Student: The target is a DUF3240 family protein from Pseudomonas: MPNLRITLLLPLSLEEKVSDYFLCDPSIGVFTSRVVSVHGLSNSMLNSAEQVMGSAKETEIVVVVDEERFELWISEFERLFTSSGIRYWSTPIYRSGVLV

The starting minibinder is: SEEEREKRARKNLRLRRLRGYGERARREFREAKAAGALSEADERAILEILMDNVKFVYDLLRKFDLIPEAEHRREIDEVNSARSPNDVFDYLLG

Predicted starting complex, target first:
């Protein structure tokens, strides 16, 4: 039973690689992605235009996973994307399902 | 078998996405080159980025057992033989 919602924020340049990772993994069902404006980043993480605007565009990916499977793949995911600037967090899901 | 069909479908989806990446990258490369915007160093950097992205996809296909080891080795060797961005585009797009 999937019980975690994982939200990732990643640089636009990594969207395709991370999406490909999730699409190759049969344990990952459906995920969503969208471009978002990220605020509160330090200036060292922003280019000149972003520093003027005070924000950056990034990709937000949301995936729902089983906690046991998440623990198995997260260490490998961290290795693949080390030093990438990807942020992620998890939230528990009280209930999930598919309407057929 | 159904498992083999599902594996083939996942492989084909990844390769289709990779082909789409190649088409977009080739278009951008051709536009920049026609505009005179690319130095020799820029083209070497572009080549390295293209090779890295292609290898990443084939490494994923190997990791999830969607291609056999021999196929993975063959495709990595072919990408490693590229000398310019156009070599990678030719490999990906025919």
């Amino acid at each position: 039973m999937p019980n975690l919602r994982i939200t990732l924020l990643l640089p636009l340049s990594l969207e395709e690689k991370v999406s490909d990772y999730f699409l190759c993994d049969p344990s990952i069902g459906v995920f969503t992605s969208r471009v978002v404006s990220v605020h509160g980043l330090s200036n060292s993480m922003l280019n000149s235009a972003e520093q003027v605007m005070g924000s950056a565009k990034e990709t937000e990916i949301v995936v729902v996973v089983d906690e046991e499977r998440f623990e198995l793949w997260i260490s490998e995911f961290e290795r693949l994307f080390t030093s990438s600037g990807i942020r992620y967090w998890s939230t528990p899901i009280y209930r999930s399902g598919v309407l057929v | 078998s159904e498992e083999e069909r599902e594996k083939r479908a996942r492989k084909n989806l990844r390769l289709r996405r990779l082909r789409g990446y190649g088409e977009r990258a080739r278009r951008e490369f051709r536009e920049a080159k026609a505009a005179g915007a690319l130095s020799e160093a820029d083209e070497r950097a572009i080549l390295e980025i293209l090779m890295d992205n292609v290898k990443f996809v084939y490494d994923l296909l190997r990791k999830f057992d969607l291609i056999p080891e021999a196929e993975h080795r063959r495709e990595i060797d072919e990408v490693n033989s590229a000398r310019s961005p156009n070599d990678v585009f030719d490999y990906l797009l025919g």

Tutor: Every structure and binding outcome here is computed, not measured.

Student: What happens to binding when the binder carries R14Y and V57N?

Tutor: It probably deteriorates sharply. In the parent, R14 on helix 1 lies against target D20, L23 and C24 and forms a salt bridge with D20, which V57 on helix 2 only grazes. Tyrosine cannot keep that charge pairing, but the variant has no reliable modelled pose, so neither edit can be singled out.

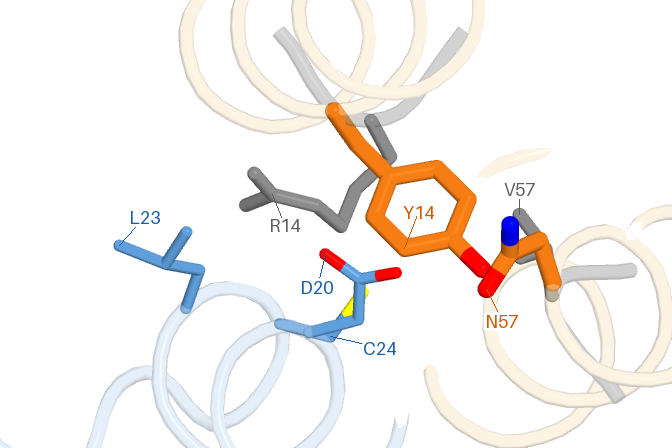
R14Y and V57N near target D20, L23 and C24, with old side chains gray, new ones orange and target residues blue. The close-ups each come from a single predicted structure, whose polar contacts are dashed; the text goes by what most predictions agree on, which may be fewer bonds.

Student: Up, down or flat after R14Y with N53W?

Tutor: Far down, by prediction. N53 on helix 2 only brushes target K17, and the variant's placement is again uncertain. The shared R14Y raises suspicion that a bulky ring fits poorly there, though its partner edits could also be responsible.

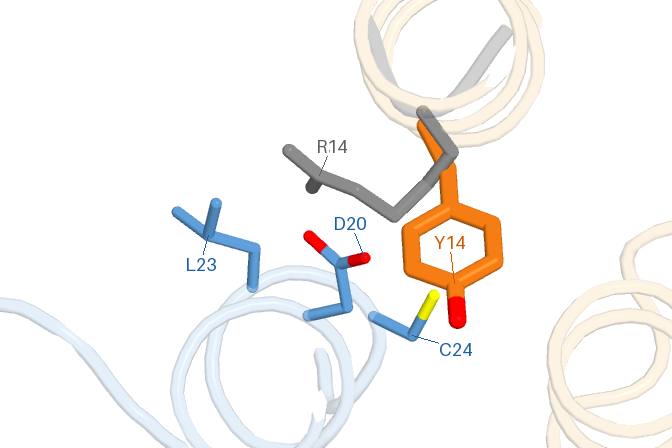
R14Y with target D20, L23 and C24.

Student: Would a variant with M51K and K63P outcompete the parent?

Tutor: No, it is predicted to lose badly. Both sit on helix 2, where M51 has no lasting target contact and K63 forms a salt bridge with target E76. No trustworthy pose emerges, but proline removes that charge and tends to break helices.

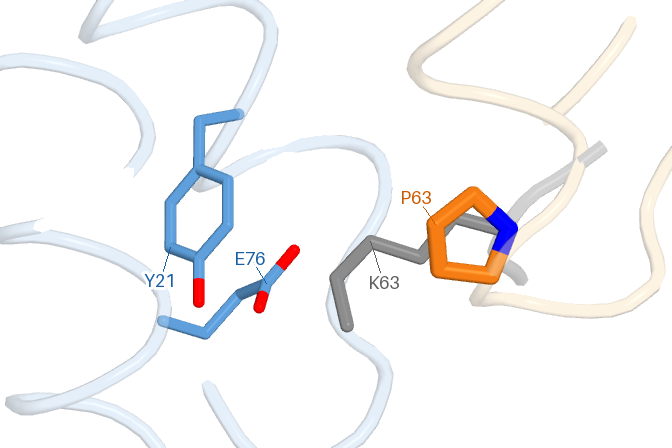
K63P with target Y21 and E76.

Student: How do R17Y and D52G change binding?

Tutor: They erode predicted binding. Binder R17 pairs with target D20 and rests against L23, while binder D52 pairs with target K17. The new contacts are unresolved, but losing either charge could hurt, as could a flexible glycine in helix 2.

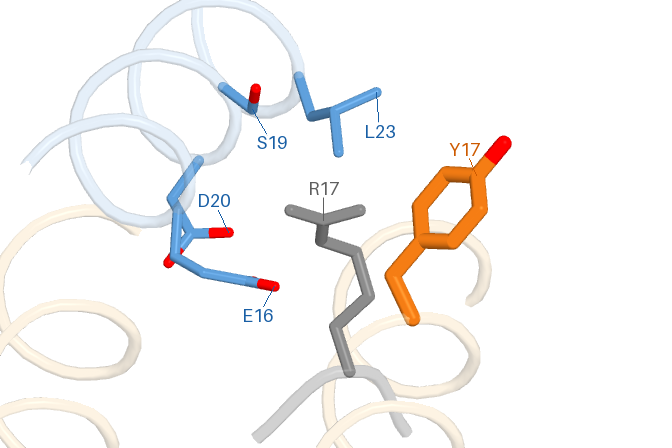
R17Y with target E16, S19, D20 and L23.

Student: What happens with Y21D and F64Y on the binder?

Tutor: Binding probably deteriorates. Binder Y21 on helix 1 skims target E16, while F64 on helix 2 nestles against target Y21, C24, D25 and P26. Without a dependable pose I can only infer: aspartate may repel E16, or the added hydroxyl may disturb the ring's fit.

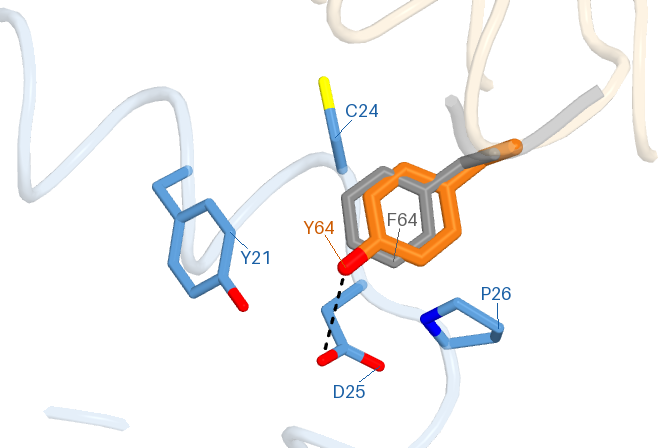
F64Y with target Y21, C24, D25 and P26.

Student: Up, down or flat after F64M alone?

Tutor: Steeply down in the prediction, with no convincing placement on the target. Methionine is hydrophobic too, so the patch from target Y21 to P26 seems to need more than that, perhaps phenylalanine's flat, rigid shape.

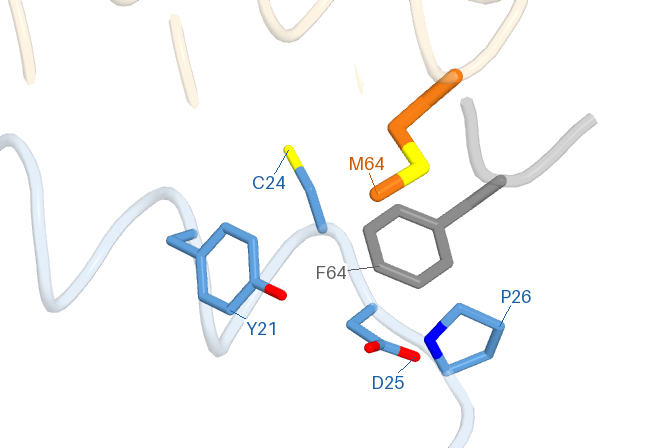
F64M with target Y21, C24, D25 and P26.

Student: Would R24E outcompete the parent?

Tutor: Plausibly not; the predictions look evenly matched. Binder R24 on helix 1 forms a salt bridge with target E16, whereas glutamate makes no lasting contact. That bridge appears dispensable, and the parent stays.

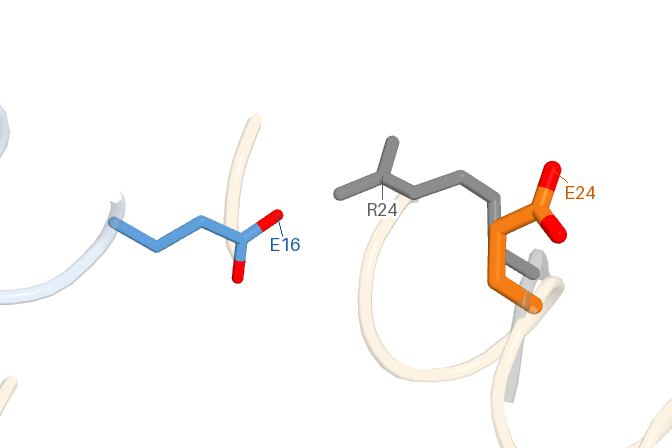
R24E with target E16.

Student: How does Y21R on the binder change binding?

Tutor: It boosts predicted binding. Where tyrosine only skimmed target E16, arginine lies along it and forms salt bridges with E16 and D20. A long, positive side chain seems well suited to these acids on neighbouring turns of the target helix. This variant becomes the parent.

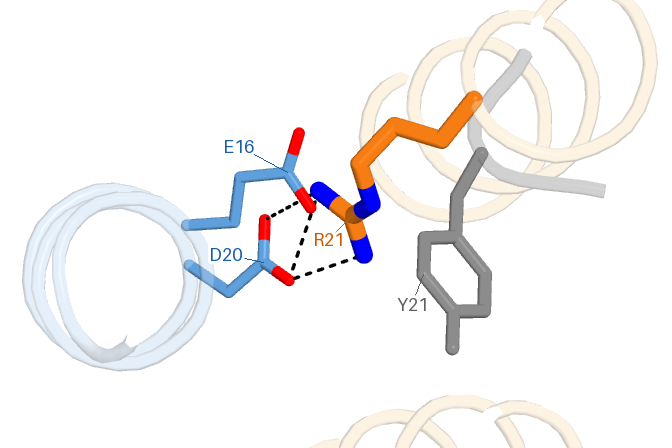
Y21R with target E16 and D20.

Student: What happens when the binder carries K63Y and L66K?

Tutor: Binding probably deteriorates a great deal. Tyrosine gives up the charge that pairs K63 with target E76, and lysine replaces a loop leucine that grazes target C24. The pose is too uncertain to divide the blame.

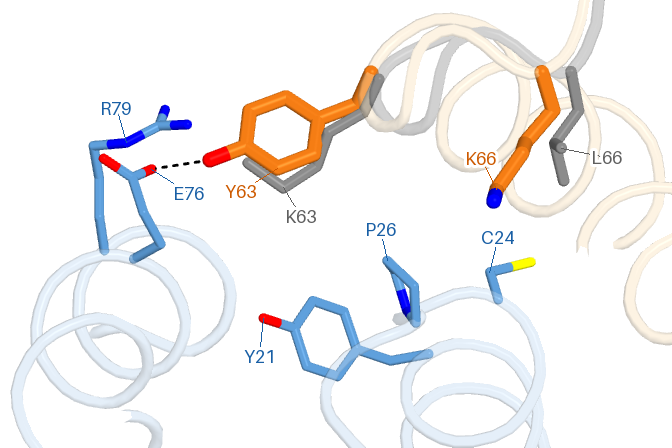
K63Y and L66K with target Y21, C24, P26, E76 and R79.

Student: Up, down or flat after F64N?

Tutor: Down, as modelled. In this parent F64 covers target Y21, C24 and D25. Asparagine touches C24 and P26 and hydrogen bonds to the C24 backbone, while binder K63 settles against target E76. Those gains apparently cannot replace the ring's contact with Y21 and D25.

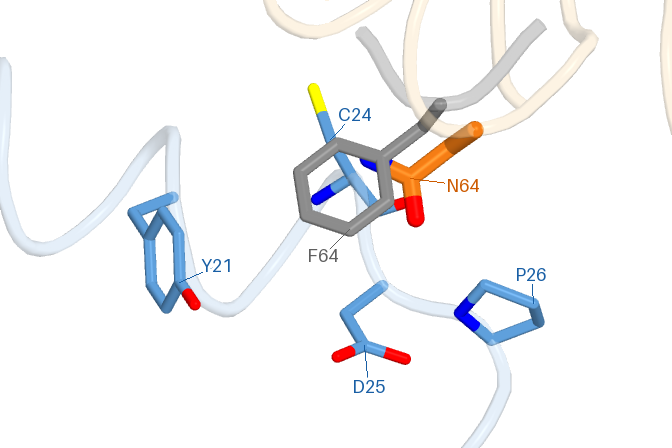
F64N with target Y21, C24, D25 and P26.

Student: Would R24K with N86D outcompete the parent?

Tutor: Plausibly not; they are predicted to be about equal. Lysine drops the bridge from binder R24 to target E16, again at no evident cost. Position 86 on helix 4 has no regular target contact as either residue. Neither edit is kept.

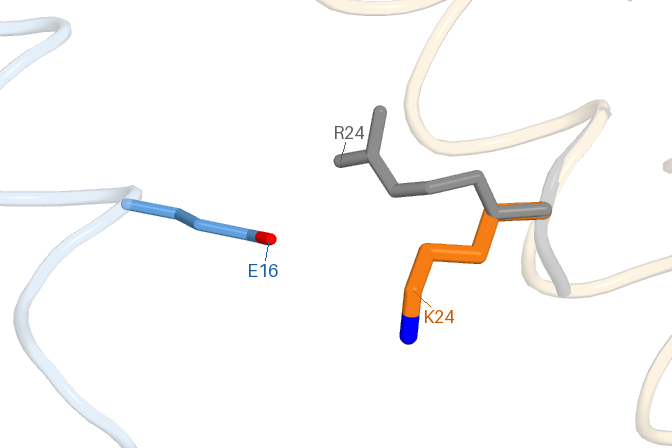
R24K with target E16.

Student: How does K63Y alone change binding?

Tutor: It erodes computed binding. Tyrosine still leans on target E76, but the salt bridge is gone, suggesting that charge matters here beyond mere contact. The drop is milder than when L66K accompanies it.

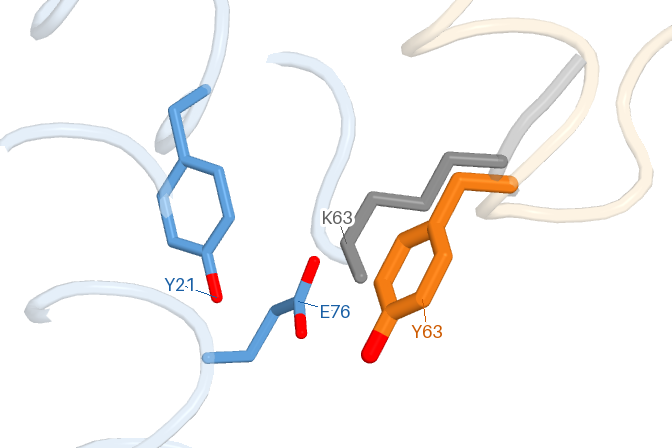
K63Y with target Y21 and E76.

Student: What happens with F64Y by itself?

Tutor: Binding probably deteriorates. Tyrosine keeps target C24 and D25, adds P26 and hydrogen bonds to D25, but leaves target Y21. Binder R10 also gains a hydrogen bond to the target's C24 backbone, and K63 rests against E76. As with asparagine, new hydrogen bonds seem a poor trade for contact with Y21.

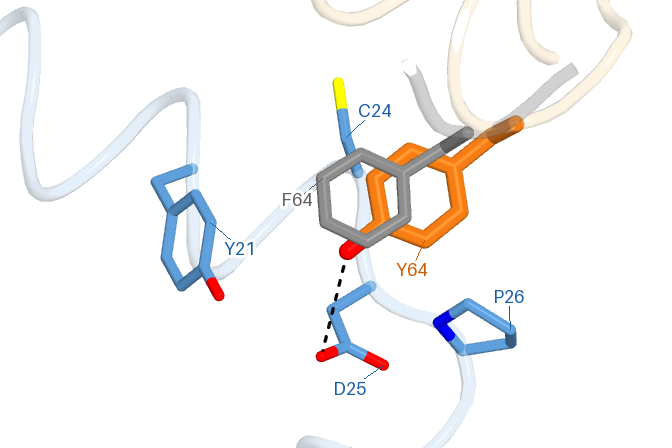
F64Y with target Y21, C24, D25 and P26.

Student: Up, down or flat after R14L with N86D?

Tutor: Strongly up, by prediction, and both edits enter the parent. By this stage binder R14 touches target L23 and C24 but no longer bridges to D20. Leucine fits against D20, L23 and C24. Nearby, binder L13 meets target L23 and R10 hydrogen bonds to its backbone, although K63 comes near the like-charged target R79.

D86 still makes no regular contact, and it accompanied R24K without a net effect. That hints at a compact hydrophobic residue suiting L23 and C24, but R14L is not isolated, so the gain belongs to the pair.

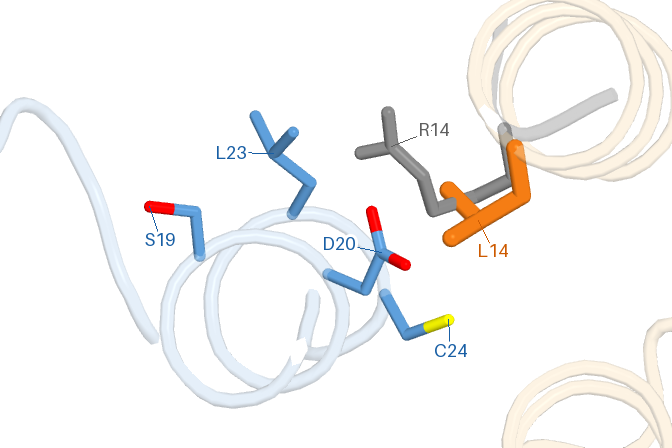
R14L with target S19, D20, L23 and C24.

Student: Would R24K alone outcompete this parent?

Tutor: Plausibly not; they look level in the prediction. Lysine again lets go of target E16. Binder R21 also pairs with that acid, but even before Y21R the bridge from position 24 seemed optional. The parent keeps its arginine.

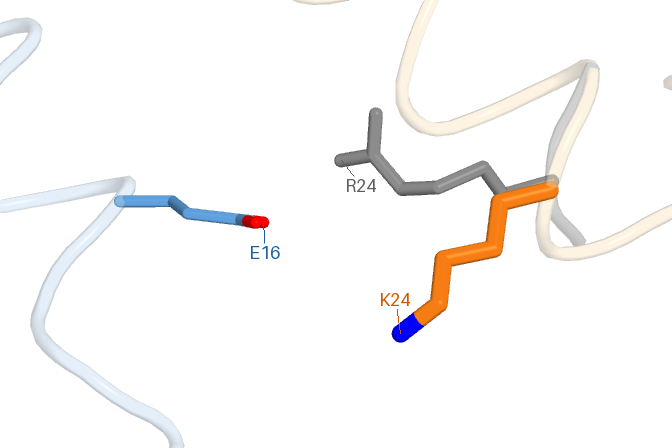
R24K with target E16.

Student: How does M51K alone change binding?

Tutor: It leaves predicted binding about as is, so it is not kept. Neither side chain engages the target. Elsewhere, binder R10 trades its hydrogen bond to the target's L23 backbone for contact with C24. This tolerance points to proline as the likelier cause of the loss with M51K and K63P, though the parent has since changed.

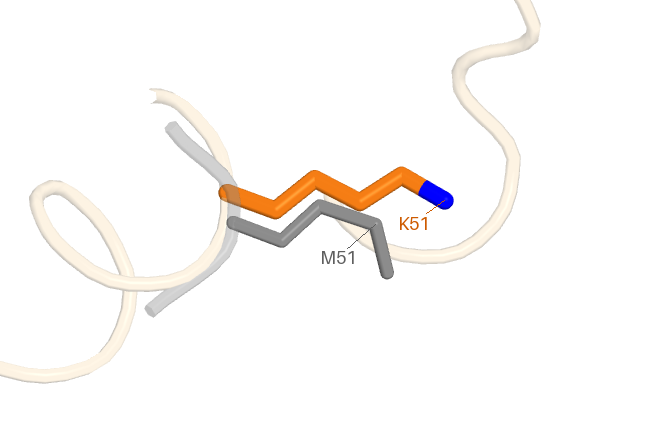
M51K, with no target residue close enough to be drawn.

Student: What happens when the binder carries L60V?

Tutor: Binding probably stays level. L60 on helix 2 sits against target D20, Y21 and C24, and the shorter valine keeps Y21 and C24. Binder L14 loses target L23, while R10 gains C24 and K63 gains Y21. These shifts may offset one another, and leucine stays.

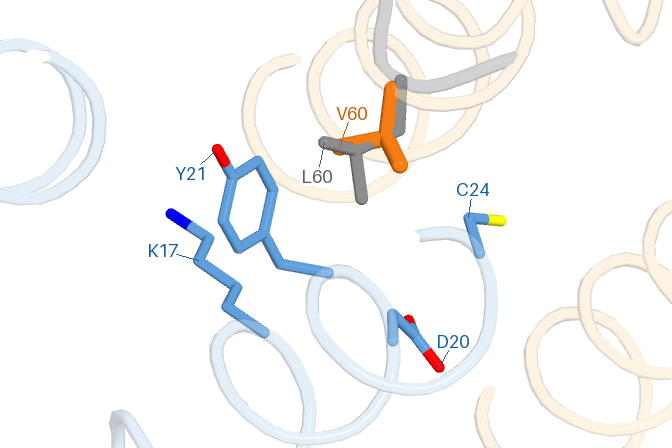
L60V with target K17, D20, Y21 and C24.

Student: Up, down or flat after R10K?

Tutor: Flat, as computed. R10 on helix 1 hydrogen bonds to the backbone of target L23 and touches P26. Lysine bonds to the C24 backbone instead, and binder L14 loses contact with L23. Either long, positive side chain seems able to find a backbone oxygen here, and the parent is unchanged.

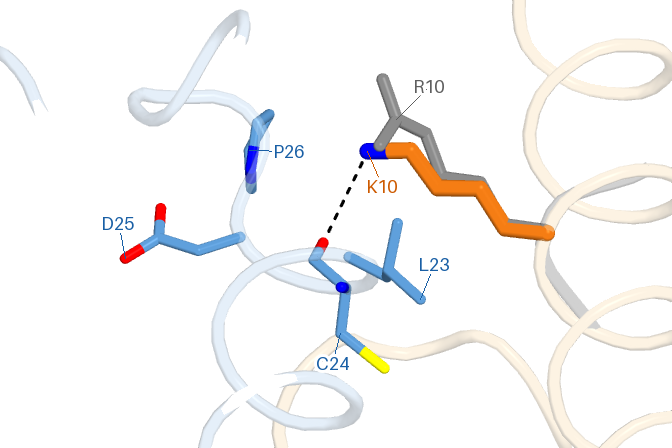
R10K with target L23, C24, D25 and P26.

Student: Which design comes out best overall?

Tutor: The one carrying R14L, Y21R and N86D. It has a confidently modelled interface and is predicted to bind far better than the start.

Its sequence is: SEEEREKRARKNLLLRRLRGRGERARREFREAKAAGALSEADERAILEILMDNVKFVYDLLRKFDLIPEAEHRREIDEVNSARSPDDVFDYLLG

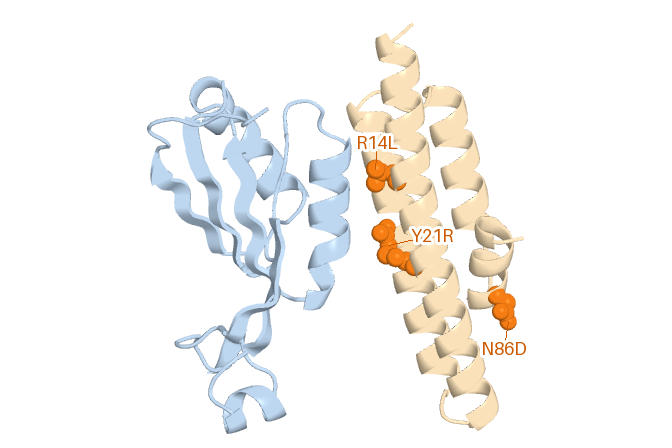
The whole final complex, with the target pale blue, the binder pale orange and side chains that differ from the start as orange spheres.

Student: So what does this target want from a binder?

Tutor: The predictions favor hydrophobic cover for target Y21, L23 and C24, flanked by complementary charges. On binder helix 1, that means leucine at 14 beside L13, with arginines at 17 and 21 facing the target's acidic D20 and E16. Position 10 accepts arginine or lysine to reach the target backbone.

On helix 2, they favor phenylalanine at 64 against target Y21, leucine or valine at 60, and lysine at 63 for target E76. The best design also keeps binder D52 paired with target K17, and F56 against K17 and F81, though neither is probed alone. Binder positions 24 and 51 tolerate the changes tried, and 86 lies outside the interface.

The predictions argue against methionine, asparagine or tyrosine at 64, and against giving up the charge at 63. Tyrosine at 14 or 17, aspartate at 21, lysine at 66, and proline or glycine in helix 2 also look risky, though that evidence comes only from paired edits.